The target was a GRAM domain-containing protein from Cytophagales.

Target sequence: MKDESLSPEGTYAIRFDVFEVRMSHWVEVPGIFRLADDALLFDLRGEVWSAGPIAWLSDSVVQLSVRRYPGRVSCELVLNLQVGRGVAICGTNRFEGALSALENWVRRQ

Starting nanobody, numbered sequentially along the chain: EVQLVESGGGLVQPGGSLTLSCAASGSTFNIVFRAWYRQAPGKKRELVAGILLEVIKDYMDSVKGRFTISRDNAKNSVYLQMNSLRAEDTAVYYCAAFVLSPGGAKFYWGQGTLVTVSS

A model of the two together, with the target as the first chain:
């Protein structure tokens, strides 16, 4: 269980809210921050999205998998945190745009 | 499946220029990130330059202002223009493509092309 995931040069962090949802089933719901000013850049916390594998492609570009619990909705995300844009694919549905728009789109899946 | 073929590496003097090319073939519609990485002897592979969503460019700090990543959609190719080359730029350069699909996410890599910057 990870408390946070740091980008390679430490510019950004992914932090997790950890919740028990059923019968000792635990999920880790991600929020992504710029550490210099603690700005929140992308946030699935407050809803039950379980974080899966995370890969930092560079200091500013991160790939992460998220799954909505309960159910079968699963998304793969690639985010450029410096520019503030990204892409997600959830099943056959795809969206690309600004991080705030992408966040809203993912939440509605 | 994506296949990547690099070209353009070679020996160049400090201050010189090279252009690297990477042609992609196969199922390229789902590529969301195209990039150049490099690996010098004894060092880890590092991102040099990348393009997210065909328009969002990113560069490592030491190459900003000297290197330019670009693409040609008609040729399904990405390029790295390297100017003002330094000895520290000596490395094997790898083209990479990152694919998002309903089944998950995957990197594809080229075989690499050697760039040597030496007097």
């Amino acid at each position: 269980m990870k408390d946070e995931s740091l980008s390679p040069e430490g510019t950004y962090a992914i932090r997790f809210d950890v919740f028990e949802v059923r019968m000792s089933h635990w999920v880790e719901v991600p929020g992504i921050f710029r550490l210099a000013d603690d700005a929140l850049l992308f946030d699935l916390r407050g809803e039950v999205w379980s974080a899966g594998p995370i890969a930092w492609l560079s200091d500013s570009v991160v790939q992460l998998s998220v799954r909505r619990y309960p159910g079968r909705v699963s998304c793969e995300l690639v985010l450029n945190l410096q520019v503030g844009r990204g892409v997600a694919i959830c099943g056959t549905n795809r969206f690309e745009g600004a991080l705030s728009a992408l966040e809203n789109w993912v939440r509605r899946q | 499946e994506v296949q990547l073929v690099e070209s353009g590496g070679g020996l160049v003097q400090p201050g010189g220029s090279l252009t690297l090319s990477c042609a992609a073939s196969g199922s390229t519609f789902n590529i969301v990130f195209r990039a150049w990485y490099r690996q010098a002897p004894g060092k880890k592979r590092e991102l040099v330059a990348g393009i997210l969503l065909e328009v969002i460019k990113d560069y490592m700090d030491s190459v900003k202002g000297r290197f330019t990543i670009s693409r040609d959609n008609a040729k399904n190719s990405v390029y790295l223009q390297m100017n003002s080359l330094r000895a520290e730029d000596t490395a094997v350069y790898y083209c990479a493509a990152f694919v998002l699909s309903p089944g998950g996410a995957k990197f594809y890599w080229g075989q690499g092309t050697l760039v040597t910057v030496s007097s």

All structures and binding outcomes here came from computation, not measurement.

Under the first step's substitutions, Leu53His, Asp58His, Leu100Ile and Ser101Trp, the binder's predicted affinity fell. In the starting binder, Leu53 rested on target Val87 and Glu96, Asp58 hydrogen-bonded to target Ser58 and Ser60, Leu100 covered target Glu76, Val78 and Ile89, and Ser101 grazed that isoleucine. The variant could not be placed reliably, and no single change could be blamed. The starting design remained the parent, the best so far and the basis for the next step.

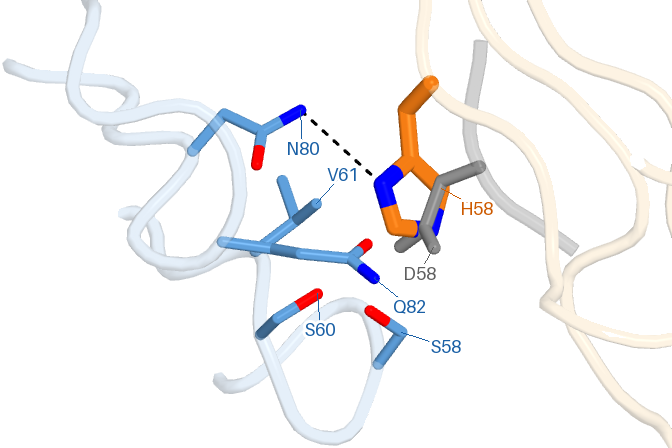
Asp58His near target Ser58, Ser60 and Asn80, with the old side chain gray, the new one orange and target residues blue. Each close-up shows one of several predicted models, with close polar atoms joined by dashes; a bond that most other predictions lack is treated as absent in the text.

After Gly104Arg, the binder showed a predicted gain in affinity and became the parent. This CDR3 glycine had brushed target Glu76, while the arginine made no lasting contact. Its positive charge may have suited the nearby glutamate, but the contacts did not explain the gain.

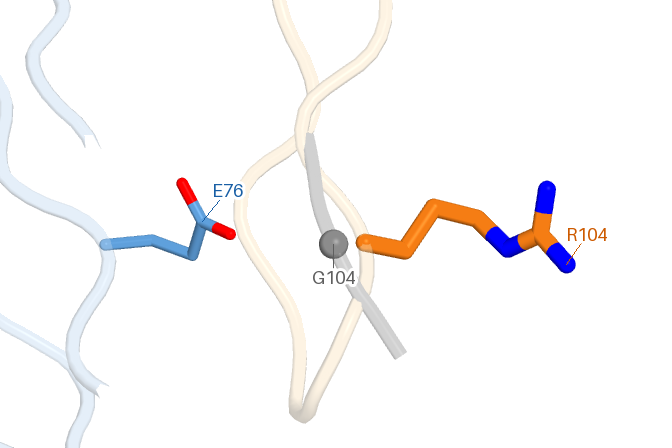
Gly104Arg beside target Glu76.

Phe98Val seemed to help modelled binding greatly and was carried forward. The CDR3 phenylalanine had touched target Leu57, Gln63 and Val78, whereas valine reached only Leu57. Elsewhere, new contacts included binder Val32 against target Val78 and binder Ile56 against target Asn80. Removing the bulky ring probably let the other loops settle closer.

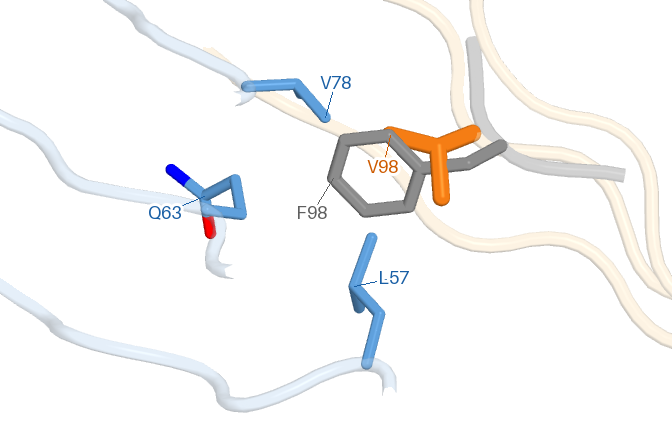
Phe98Val with target Leu57, Gln63 and Val78.

Under Leu53Phe, computed affinity dropped far below the parent's. This CDR2 position kept target Glu96 but lost its hydrophobic partner, Val87. Binder Val32 also left target Val78, and binder Leu52 left target Asn80, suggesting that the rigid ring fitted poorly and disturbed its neighbours.

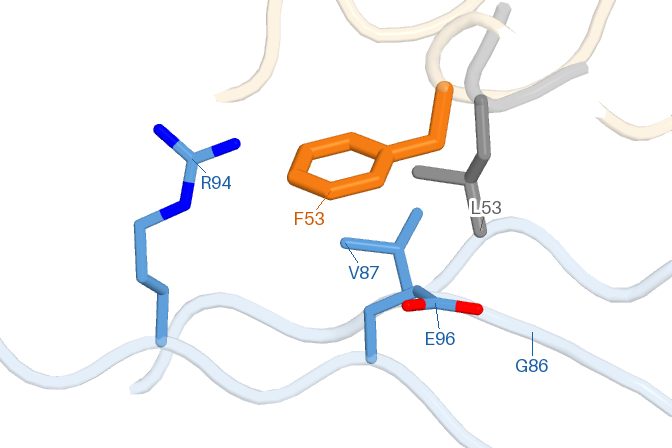
Leu53Phe with target Val87, Arg94 and Glu96.

After Ser101Phe, expected affinity was about level with the parent's, and the change was not kept. The CDR3 serine had skimmed target Glu76 and Ile89, and phenylalanine skimmed only Glu76, apparently finding little surface to bury against. Binder Val32 lost target Val78 without evident cost.

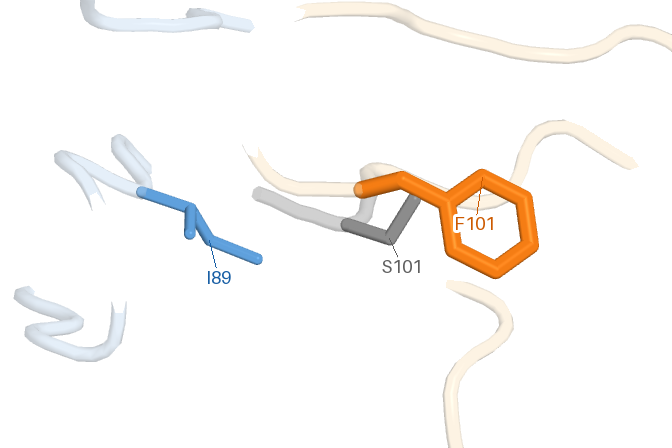
Ser101Phe beside target Ile89.

Together, Val32Gln, Leu100Gly, Ser101His and Ala105Asn seemed to hurt predicted binding badly. In the parent, Val32 of CDR1 lay on target Val78 and Val87, Leu100 spanned target Glu76 to Val78 and Ile89, Ser101 was peripheral, and Ala105 met target Gln63. No dependable bound structure emerged. Stripping hydrophobic side chains from the target's strands was a plausible cause, though no substitution was isolated.

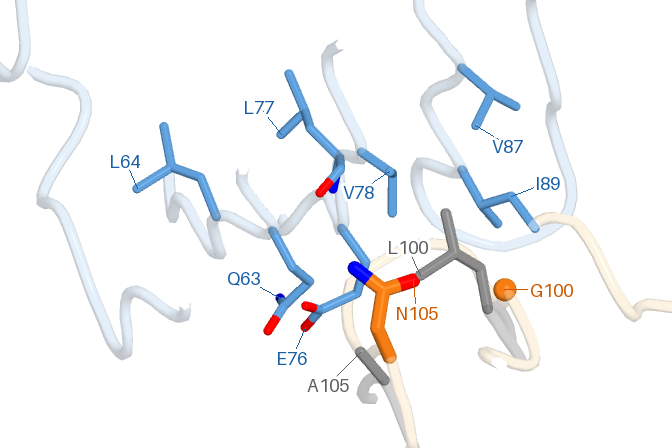
Leu100Gly and Ala105Asn, overlaid on the parent's pose, with target Gln63, Glu76, Val78 and Ile89.

Under Leu52Ile, modelled affinity moved downward. The CDR2 leucine had contacted target Val78 and Asn80, and isoleucine traded Asn80 for Val87. Binder Val32 lost target Val78, and binder Val98 lost target Leu57. Since these side chains are equal in size, branching nearer the backbone probably upset the fit.

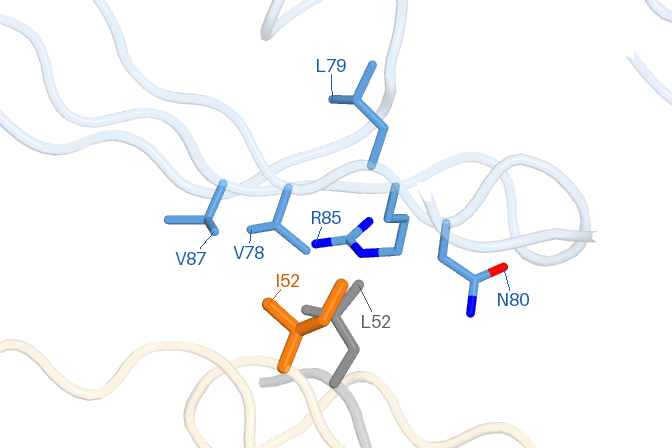
Leu52Ile with target Val78, Asn80 and Val87.

After Asp58Thr, predicted affinity roughly matched that of the parent, which stayed in place. At this edge of CDR2, a hydrogen bond to target Ser60 gave way to one with target Asn80. One polar contact apparently stood in for the other, with no need for the negative charge.

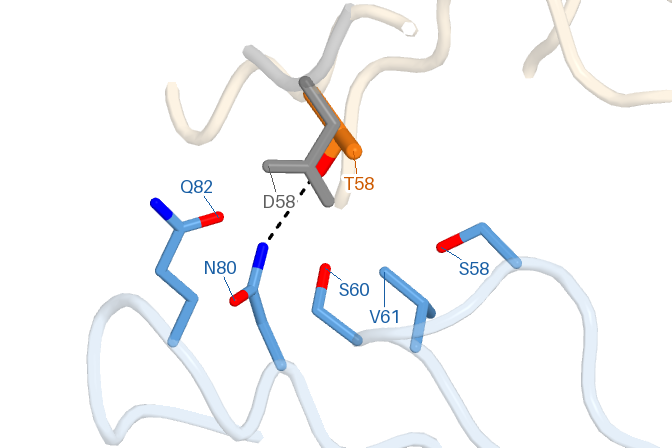
Asp58Thr with target Ser58, Ser60 and Asn80.

Leu100Phe appeared to damage computed binding severely. The ring kept leucine's partners and added target Val87 and Ala88, while binder Ala105 gained target Glu76. However, binder Val32 came away from target Val78, and binder Pro102 from target Gly91. In this version of CDR3, accommodating the ring may have cost more than its extra reach returned.

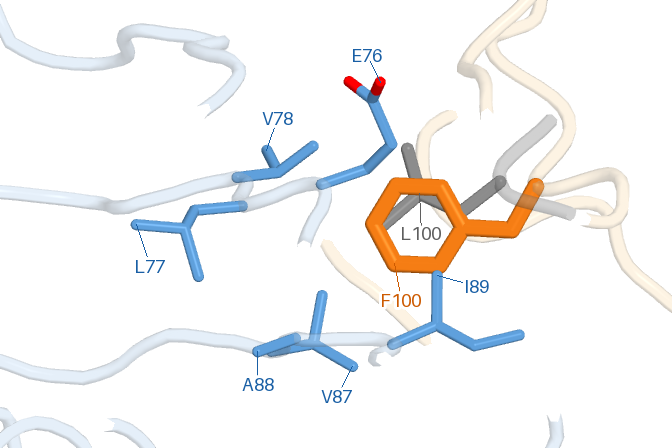
Leu100Phe with target Glu76, Val78, Val87, Ala88 and Ile89.

Under Leu100Val, expected affinity fell steeply. Valine retained target Glu76 and Ile89 but missed Leu77 and Val78. Binder Val32 lost target Val78 and Val87, and binder Leu52 lost target Asn80. The shorter side chain seemingly left this patch underfilled and loosened the surrounding interface.

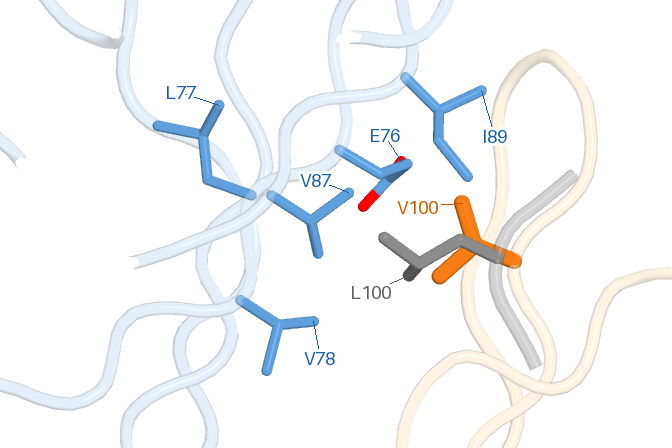
Leu100Val with target Glu76, Leu77, Val78 and Ile89.

After Val55Thr, Asp58Thr, Ser101Phe and Phe107Leu, the binder gained predicted affinity, and all four passed into the new parent. Binder position 55 in CDR2 had no stable contact before or after. Thr58 again switched from target Ser60 to Asn80, and binder Phe101 only brushed target Glu76. In CDR3, Leu107 gave up phenylalanine's contact with target Leu57, against which the binder's framework Tyr37 now packed. Asp58Thr and Ser101Phe had each been neutral alone, so the gain presumably came from the other substitutions or from the combination.

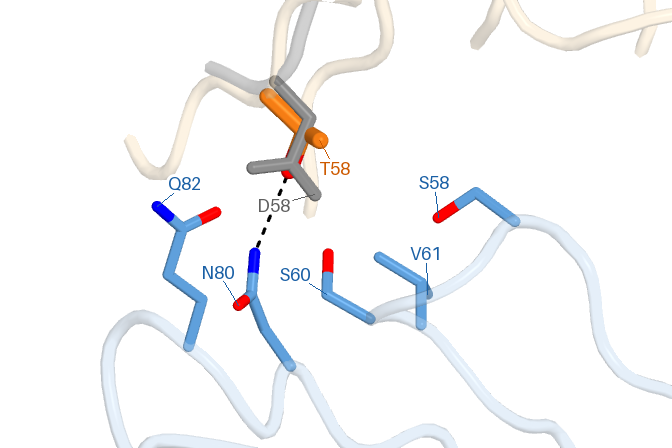
Asp58Thr among target Ser60, Val61, Asn80 and Gln82.

The set Leu52Val, Leu53Val, Ile56Ala and Pro102Tyr seemed to weaken modelled binding sharply. Both valines kept their partners, and binder Tyr102 still met target Gly91. Binder Ala56 lost target Arg85 but formed a backbone hydrogen bond to target Asn80. Binder Thr58 swapped that asparagine for target Ser60, and binder Tyr37 stopped packing against target Leu57. The smaller CDR2 side chains may have touched much the same surface less snugly, though their effect could not be separated from the proline's loss.

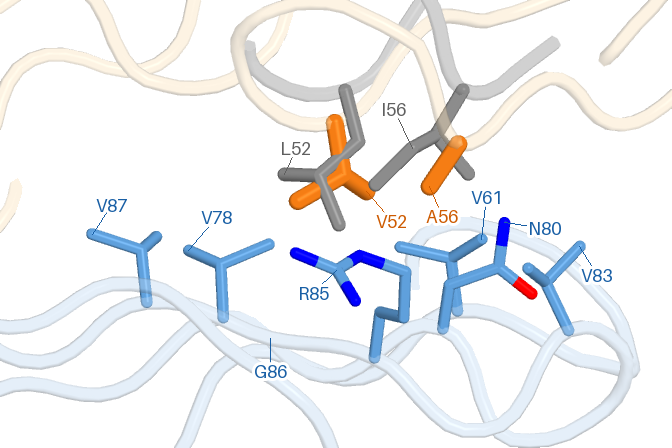
Leu52Val and Ile56Ala with target Val78, Asn80, Val83 and Arg85.

Under Phe33Val, Ile56Tyr, Gly103Arg and Arg104Leu, computed affinity plunged. The parent's Phe33 sat on target Leu57 and Val61, and its Ile56 on target Asn80, Val83 and Arg85. Its Gly103 grazed target Ser74 and Glu76, and its Arg104 by now made a backbone hydrogen bond to that glutamate. The variant had no trustworthy placement, so lost packing and added bulk remained only possible explanations.

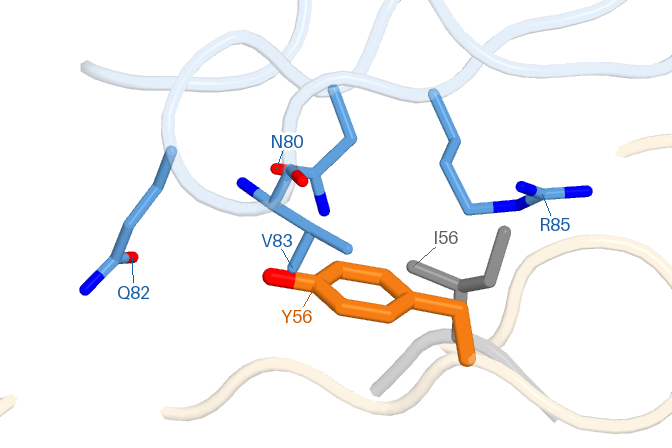
Ile56Tyr, overlaid on the parent's pose, with target Asn80, Gln82, Val83 and Arg85.

After Pro102His, the binder showed a predicted loss in affinity. Histidine kept proline's contact with target Gly91 and added a hydrogen bond to its backbone, while binder Tyr37 lost its packing against target Leu57. Proline's stiffening of CDR3 may have been worth more than the new bond.

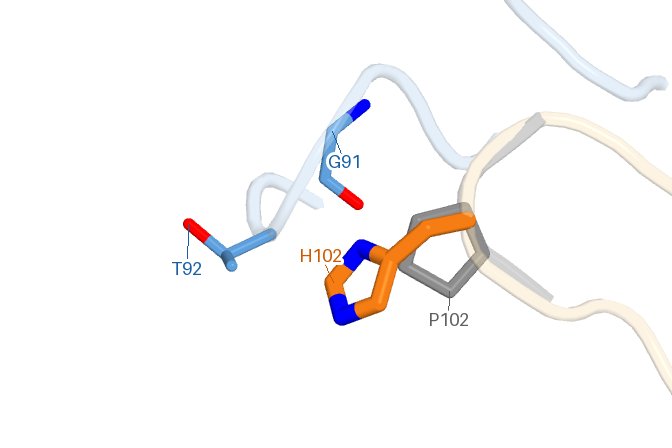
Pro102His beside target Gly91 and Thr92.

Lys57Thr seemed not to matter for modelled binding and was left behind. The CDR2 lysine had no persistent partner, and threonine scarcely reached target Asn80, as might be expected of a peripheral position. Binder Tyr37 again lost its packing against target Leu57, so that contact appeared dispensable.

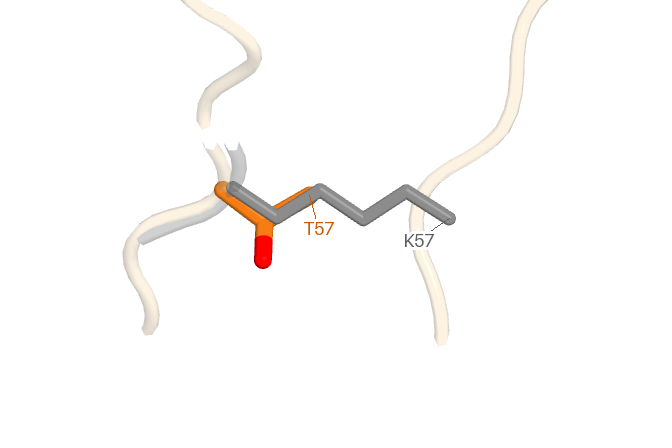
Lys57Thr, with no target residue near enough to draw.

Under Val99Ala, Leu100Phe, Ala105Ser and Lys106Asp, all in CDR3, predicted affinity hardly moved, and the parent stood. Binder position 99 stayed without a firm contact, and Asp106 only grazed target Gln63. Binder Phe100 again spread to target Val87 and Ala88. Where binder Ala105 had simply rested on target Gln63, serine hydrogen-bonded to both Gln63 and Glu76. Binder Tyr37, Leu52 and Pro102 lost packing against target Leu57, Asn80 and Gly91, respectively. Because Leu100Phe alone had been so costly in an earlier parent, something apparently compensated, perhaps the new hydrogen bonds or the changed background.

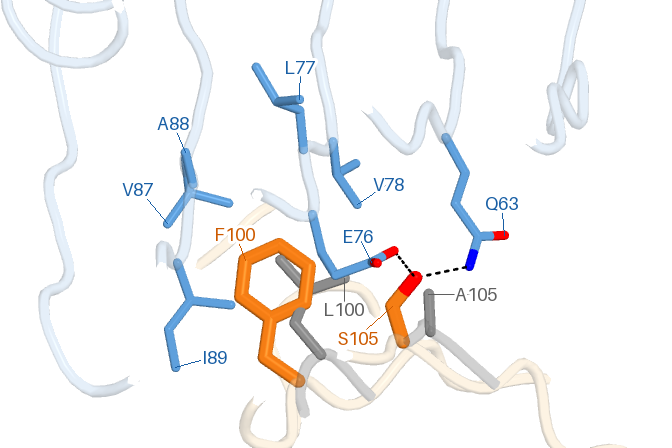
Leu100Phe and Ala105Ser with target Gln63, Glu76, Val78, Val87 and Ile89.

The best design overall came from the eleventh step and was predicted to bind far better than the start. It carried Val55Thr, Asp58Thr, Phe98Val, Ser101Phe, Gly104Arg and Phe107Leu.

Final sequence: EVQLVESGGGLVQPGGSLTLSCAASGSTFNIVFRAWYRQAPGKKRELVAGILLETIKTYMDSVKGRFTISRDNAKNSVYLQMNSLRAEDTAVYYCAAVVLFPGRAKLYWGQGTLVTVSS

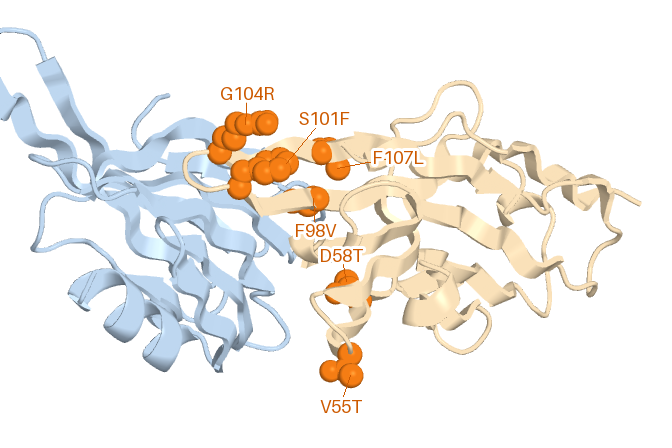
The final complex, with the target pale blue, the binder pale orange and side chains that differ from the start as orange spheres.

The predictions favored closely fitted hydrophobic side chains over the target's strands around Val78, Val87 and Ile89. Binder Val32, Leu52, Leu53 and Leu100 covered this patch, and every single substitution tried at those leucines did worse. Binder Phe33 and Ile56 flanked it, although they were changed only in groups. The framework's Tyr37 and Leu47, never varied, held target Leu57 and Ser58.

Elsewhere on the binder, the predictions preferred a compact valine at 98, proline at 102 and arginine over glycine at 104. Either aspartate or threonine could supply a hydrogen bond at 58, and peripheral positions 57 and 101 tolerated the single changes tried. They argued against phenylalanine at 53 or 98, isoleucine at 52, and valine or an unaccompanied phenylalanine at 100. On this target, a side chain that let the neighbouring loops sit well appeared more valuable than one that merely touched more residues.